# Designing a minibinder against a Hymenobacter CHRD domain

The binder covers a patch of strands and adjoining loops, rich in histidine, glycine and alanine, on a CHRD domain-containing protein from Hymenobacter. It is an 86-residue minibinder that faces this patch mainly with its own strands.

The target, possibly one domain of the full protein: MKIFLFPALALLVAASACKKNDDTPAPATMQVTGNLSAANSVPAVSVASSGIGQLTGTYDSSTHLLTYNVNFSGLTGPATMAHIHYGDTRHAGGVAIALTVPAATSGTISGKIPLVMTTASGSSPAASQPDSLLTGKLYVNIHTDKNPAGEIRANLLAK

The starting binder: MDLREIAKEMLRELGYDPKDFPVDQINEPPPNAQVYEDDDYYIAAYLLRSGDRIAYVEFVYDKDEEKLGVFMEVYDPKRGNVVLRR

This is the structural model for those sequences.
């Protein structure tokens, strides 16, 4: 990125900087991404894993509809379960959404679900699922027999 | 409240016999149990194996509201996975 320092470029940069402080509303459709790895797991994996994955998707702020697609590979054994959980990058949290995952070491998870606006009755943090998504407090993970607390994980980034 | 009895009731609702699962493990910290805590919540998750099936049960205690939530998912390669939340 440019940092500089030329007078004409500084004028252009100043104009751009002024626009950055506007309180622009979030777009109606946001992109959702995450890079799953074992190093992201909380708690740390029980068995070392070279598993990786990538989540892509969208979030529509007017309908609260989340779409997702996760490609994964290199798990230590067939996936047993996959979830979206509450929690920031340093914490584990309760299950927000149960996902359908193929029982394989590699594969794809995909789906579409409206996020719940109320704090889930029975087991969720105080924040709603949309608020949790927008503040980086939802994560996806995949469980295996060898890593039953979760093998690969990514917090969801909505932009 | 008895966490084992909650898990047994949830297994029955999902169509399983609780005697087939090692529900007594819920009161023991097994090596693979996930216990996690922050300022607002205490979470304990257990994996209860029965042959090729696994019952994942997660107890979430909200410290401020003093309420317990429970989530169960049974991984069943023959019937497919089923979930229940209380």
């Amino acid at each position: 990125m440019k940092i500089f320092l030329f007078p004409a470029l500084a004028l252009l940069v100043a104009a751009s900087a002024c626009k950055k402080n506007d309180d622009t509303p979030a777009p109606a459709t946001m992109q959702v991404t995450g890079n799953l790895s074992a190093a992201n797991s909380v708690p740390a994996v029980s068995v070392a894993s070279s598993g990786i994955g990538q989540l892509t998707g969208t979030y529509d702020s007017s309908t609260h509809l989340l779409t997702y697609n996760v490609n994964f590979s290199g798990l230590t054994g067939p996936a047993t379960m996959a979830h979206i959980h509450y929690g920031d990058t340093r914490h584990a949290g309760g299950v927000a959404i149960a996902l359908t995952v193929p029982a394989a070491t590699s594969g794809t998870i995909s789906g579409k679900i409206p996020l719940v606006m109320t704090t889930a009755s029975g087991s969720s943090p105080a924040a709603s699922q949309p608020d949790s998504l927008l503040t980086g407090k939802l994560y996806v993970n995949i469980h295996t027999d060898k890593n039953p607390a979760g093998e690969i994980r990514a917090n969801l980034l909505a932009k | 409240m008895d966490l084992r009895e909650i898990a047994k009731e949830m297994l029955r609702e999902l169509g399983y016999d609780p005697k087939d699962f090692p529900v007594d493990q819920i009161n023991e910290p097994p090596p693979n149990a996930q216990v996690y805590e922050d300022d607002d919540y205490y979470i304990a998750a257990y994996l209860l194996r029965s042959g090729d099936r696994i019952a994942y049960v997660e107890f979430v205690y909200d410290k401020d509201e003093e309420k317990l939530g429970v989530f169960m998912e049974v991984y069943d390669p023959k019937r497919g996975n089923v979930v229940l939340r209380r």

Every structure and outcome here is a model's prediction, and nothing has been measured in a lab. Each trial makes substitutions in the current lead, the best binder so far.

## Trial 1: V60L and F71R

Binder V60 grazes target G94 and S123, while F71, on strand 3, rests against target V95. What happens with leucine and arginine in their places?

Predicted binding is much weaker. L60 finds no lasting contact, R71 still meets V95, and the binder shifts. A charge beside hydrophobic V95 may be costly, though the larger leucine could contribute.

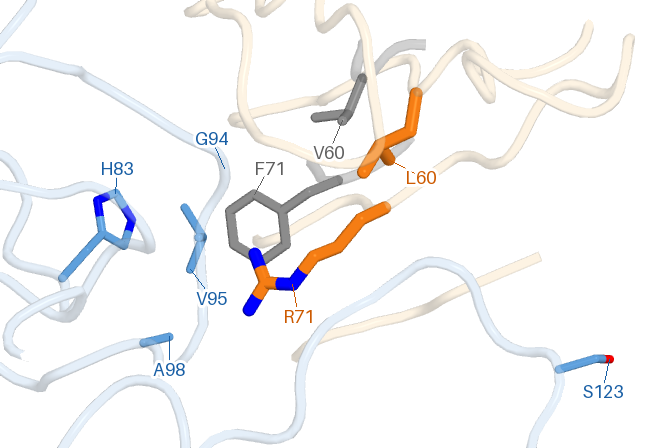
F71R and V60L near target G94, V95 and S123, with old side chains gray, new ones orange and target residues blue. These views use one predicted model apiece and draw its polar contacts as dashes; the text goes by what most predictions agree on, which may be fewer bonds.

## Trial 2: N32H and I54M

Binder N32 lies in a loop without steady target contact, and I54, on strand 2, leans on target M81. How do histidine and methionine compare?

The pair is predicted to be harmless but brings no gain, so it is dropped. H32 stays free and M54 leans on target T80 instead, probably an even trade.

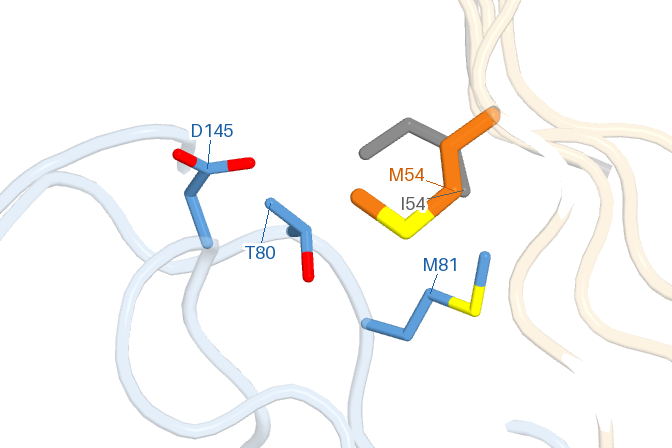
I54M beside target T80, M81 and D145.

## Trial 3: E73K and R86I

Binder E73, on strand 3, touches target M81 and hydrogen-bonds to target H83, while terminal R86 brushes target G122. What do lysine and isoleucine do here?

The variant is far less likely to bind, by the model, which cannot place it reliably. Reversing the charge of H83's partner is the likelier cause, since R86 has so little contact.

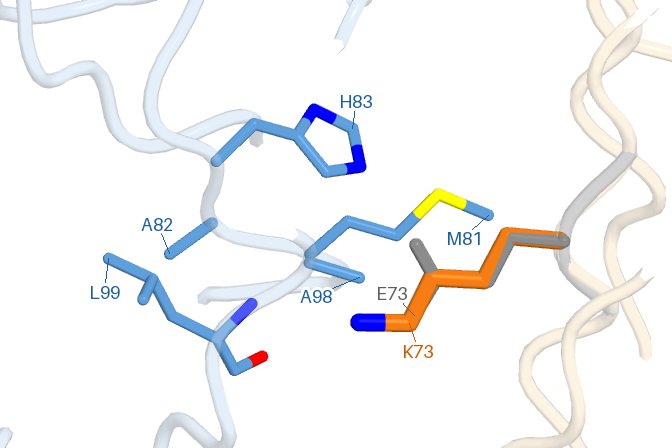
E73K, laid onto the earlier pose, near target M81, H83 and A98.

## Trial 4: Y36L and I43E

Binder loop residue Y36 lies against target H91, and I43, on strand 1, against target G93. What follows from a smaller side chain at 36 and an acidic one at 43?

The pair is expected to enhance affinity, and the variant becomes the current lead. L36 keeps the H91 contact, while E43 spans target A92 and G93. Binder I54 gains target T80 and Y56 gains target H143, although hydrogen bonds to target G122 and A126 disappear. Glutamate may suit the polar backbone of this small-residue loop, but the trial does not separate the two substitutions.

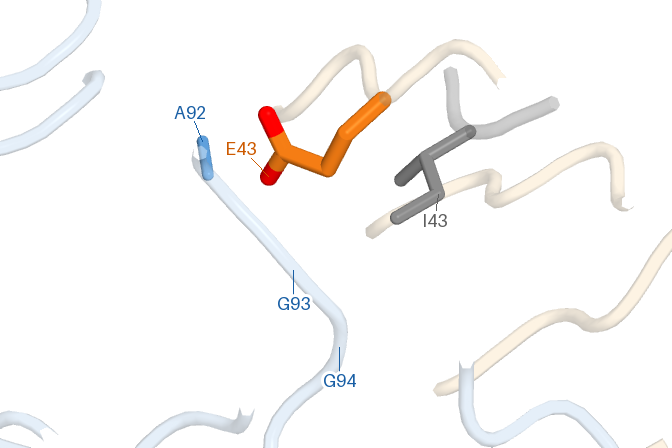
I43E beside target A92, G93 and G94.

## Trial 5: D40E and Y75R

Binder loop residue D40 has no stable target partner, and Y75, on strand 3, now only skims target M81. How do glutamate and arginine fare?

Predicted binding is stronger, and both join the current lead. E40 remains unengaged, but R75 hydrogen-bonds to the backbone of target T80 and V101 and lies against target M81 and A103. Arginine probably supplies the gain, as its long side chain can offer hydrogen bonds to separate carbonyls.

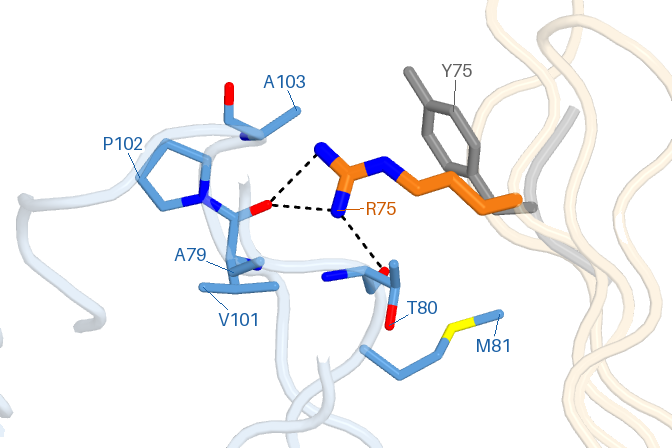
Y75R among target T80, M81, V101 and A103.

## Trial 6: R49E and K67H

Binder R49, on strand 1, forms a salt bridge with target D145, and K67 grazes target G122. What comes of swapping in glutamate and histidine?

The pair is expected to hurt. H67 has no steady contact, and E49 puts a negative charge near D145, plausibly turning attraction into repulsion. Binder R75 also exchanges target V101 and A103 for the backbone of A79.

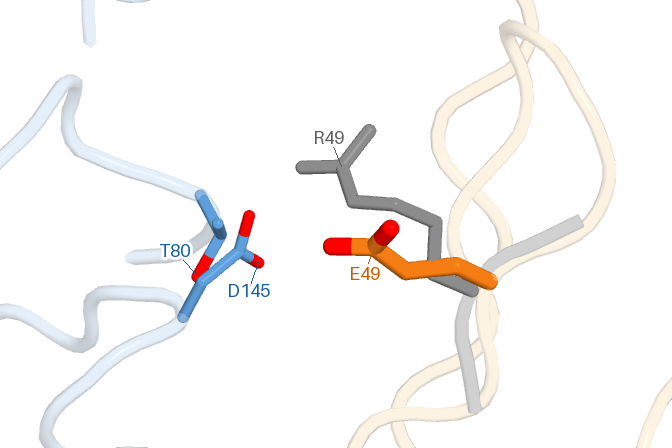
R49E near target T80 and D145.

## Trial 7: L36Y and D39E

Binder L36 touches target H91, while loop residue D39 holds no lasting contact. What is the effect of restoring tyrosine and lengthening the acid?

Predicted binding is about the same, and the current lead stays. Y36 meets H91 too, and E39 just reaches target S124 and P125. Since either residue seems to serve at 36, I43E probably explains the gain in trial 4.

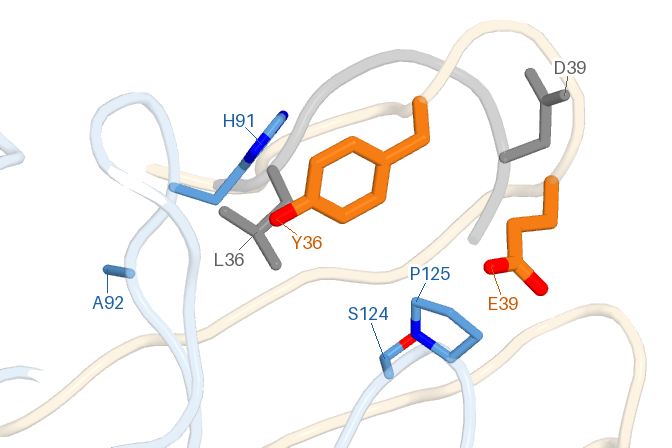
L36Y and D39E near target H91, S124 and P125, with the old binder laid onto the new pose.

## Trial 8: E58Q and F71E

Binder E58, on strand 2, rests on target G94 and hydrogen-bonds to the backbone of target V95, which F71 also touches. What if 58 loses its negative charge and 71 gains one?

This is expected to reduce affinity sharply. Q58 bonds to the backbone of target G93 and V95, and E71 stays against V95, but binder Y56 loses that valine. Because glutamine preserves backbone bonding, suspicion falls on the charge at 71, as in trial 1.

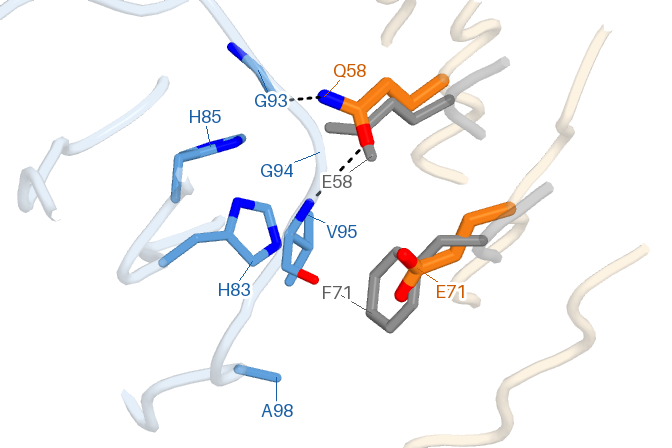
E58Q and F71E near target G93, G94 and V95.

## Trial 9: R49N and R75V

Binder R49 pairs with target D145, and R75 bonds to the backbone of target T80 and V101. How do the shorter asparagine and valine perform?

They are predicted to be very harmful. N49 scarcely reaches D145, and V75 retains only target M81. Losing the salt bridge and the backbone hydrogen bonds together likely explains the drop.

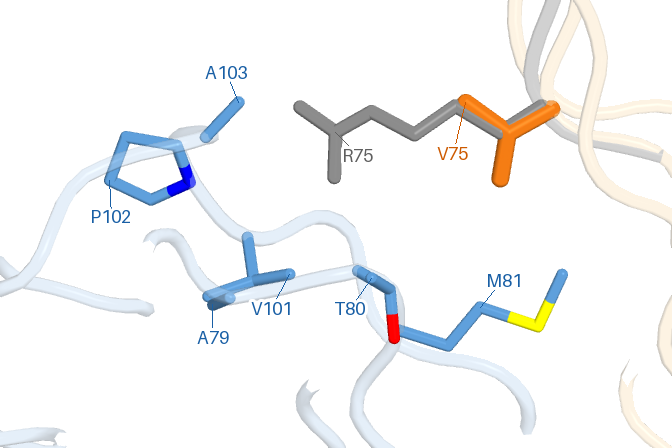
R75V near target T80, M81, V101 and A103.

## Trial 10: E73Y and R75K

Binder E73 bonds to target H83, and nearby R75 to the backbone of target T80 and V101. What happens with tyrosine at 73 and lysine at 75?

By the model, this variant is much less likely to bind, and no dependable pose emerges. The resemblance to trial 3 implicates the loss of E73, although lysine may also fail to reproduce arginine's hydrogen bonds.

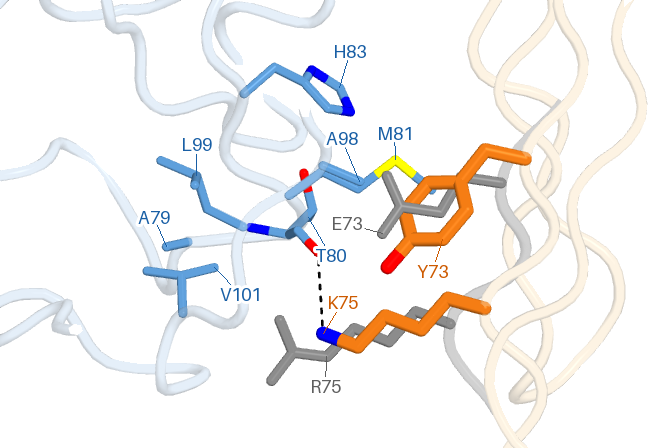
R75K and E73Y near target T80, M81, H83 and V101.

## Trial 11: Y42R and K67L

Binder Y42, on strand 1, makes no steady target contact, and K67, on strand 3, only brushes target G122. What changes with arginine and leucine?

Expected affinity is essentially unchanged, and neither is kept. Neither new side chain engages the target, which probably explains the tolerance. Binder E40 takes over from L36 at target H91.

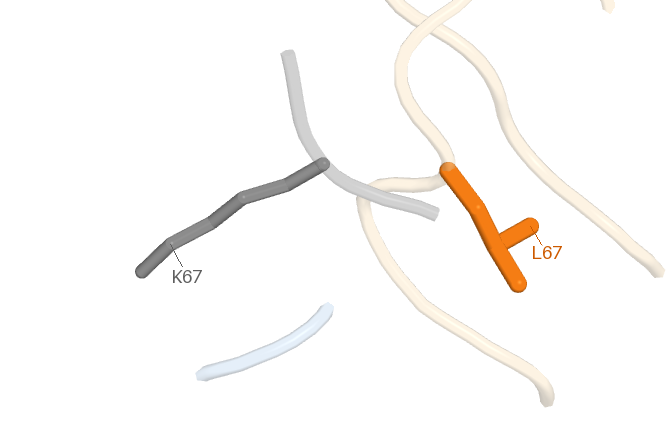
K67L, with the old binder laid onto the new pose and no target residue close enough to draw.

## Trial 12: L47R and I54V

Binder L47, on strand 1, sits against target T80 and P148, and I54 against target T80 and M81. What do a long arginine and a smaller valine bring?

Predicted binding is far weaker. R47 hydrogen-bonds to the P148 backbone, but V54 hardly reaches M81, and the binder shifts, taking Y56 off target H83 and H143. The new bond apparently cannot repay the lost packing, and either substitution could be responsible.

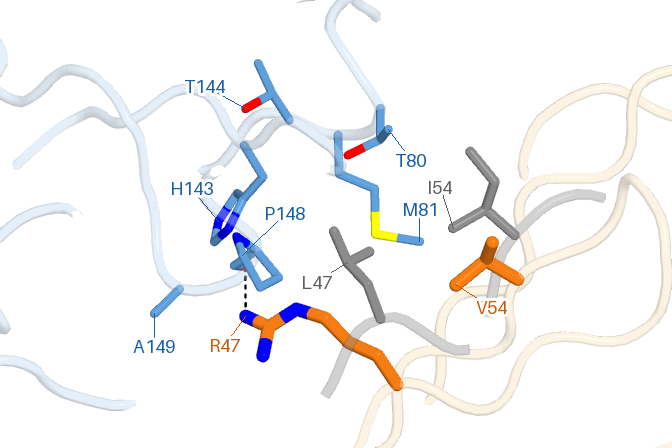
L47R and I54V near target T80, M81, H143 and P148.

## Trial 13: E58V and R75H

Binder E58 bonds to the target backbone at V95, and R75 does so at T80 and V101. How does the design respond to valine and histidine?

The pair is expected to hurt greatly. Valine's side chain cannot hydrogen-bond and only grazes target G94, while H75 keeps the T80 bond but misses V101. The binder shifts, plausibly because both attachments loosen at once.

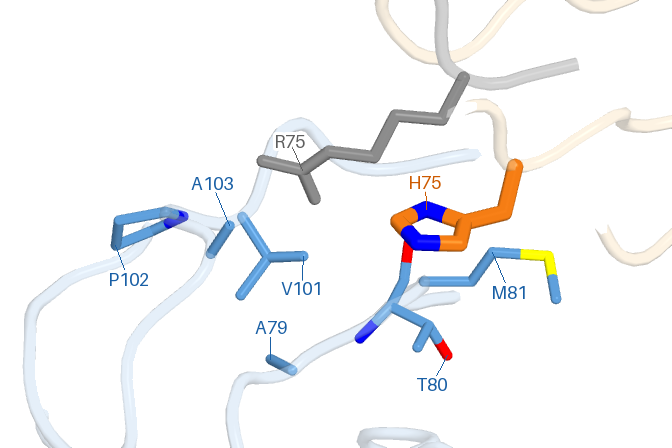
R75H near target T80, M81 and V101.

## Trial 14: E43I and R75N

Binder E43 covers target A92 and G93, while R75 stretches from target T80 to A103. What results from returning isoleucine to 43 and placing asparagine at 75?

The variant is less likely to bind, by the model. I43 retains only G93, and N75 only target M81. Both losses may matter, and a new hydrogen bond from binder Y41 to the A92 backbone seems not to make up for them.

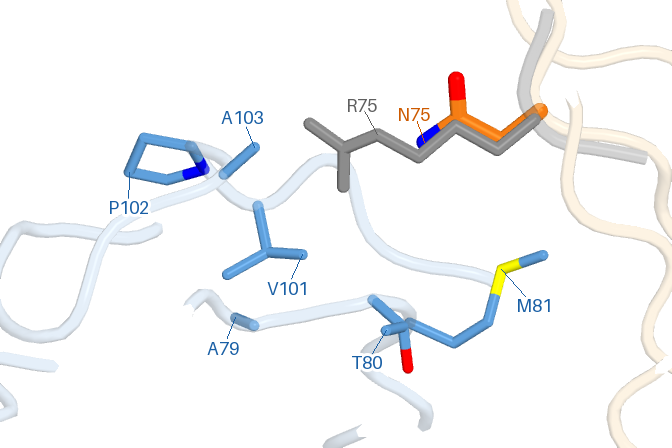
R75N near target T80, M81, V101 and A103.

## Trial 15: L47N and E58Q

Binder L47 touches target T80 and P148, and E58 engages target G94 and V95. What happens with an amide at each position?

The pair is predicted to be harmless, with no gain to displace the current lead. N47 keeps P148 and hydrogen-bonds to target D145, while Q58 bonds to the backbone of target G93 and V95. This tolerance points to F71E as the main problem in trial 8. Binder Y56 loses V95 here too, so that loss alone is unlikely to explain the earlier drop.

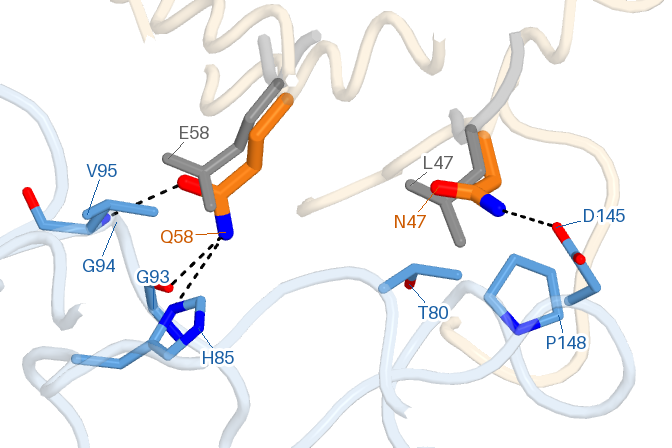
L47N and E58Q near target G93, V95, D145 and P148.

## The resulting design and what the target favors

The best design comes from trial 5 and carries Y36L, D40E, I43E and Y75R. Its predicted binding is much stronger than the starting binder's, and its interface is modelled with confidence.

Its sequence: MDLREIAKEMLRELGYDPKDFPVDQINEPPPNAQVLEDDEYYEAAYLLRSGDRIAYVEFVYDKDEEKLGVFMEVRDPKRGNVVLRR

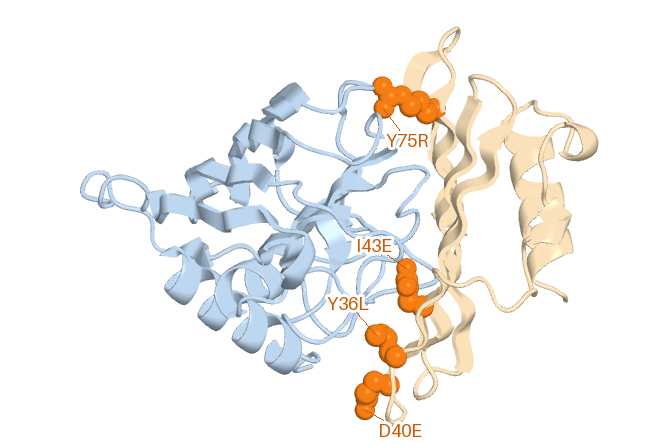
The whole final complex, with the target pale blue, the binder pale orange and side chains that differ from the start as orange spheres.

Because substitutions come in pairs, preferences at single positions are inferences. The predictions favor a binder with glutamate at 73 for target H83, arginine at 75 for the backbone of target T80 and V101, and arginine at 49 for target D145. Binder position 58 suits glutamate or glutamine, either of which bonds to the target V95 backbone, and 43 suits glutamate beside target A92 and G93.

Among these polar contacts, the predictions favor phenylalanine at 71 against target V95, and isoleucine or methionine at 54 near target T80 and M81. Binder Y56 touches target M81, H83, V95 and H143, but no replacement is tested. Position 47 accepts leucine or asparagine, and 32, 36, 39, 42 and 67 appear tolerant. The changes to avoid, by the model, are replacing E73 or R75, putting a charge at 71 and removing the positive charge at 49. Valine at 54 or 58 and arginine at 47 are also suspect.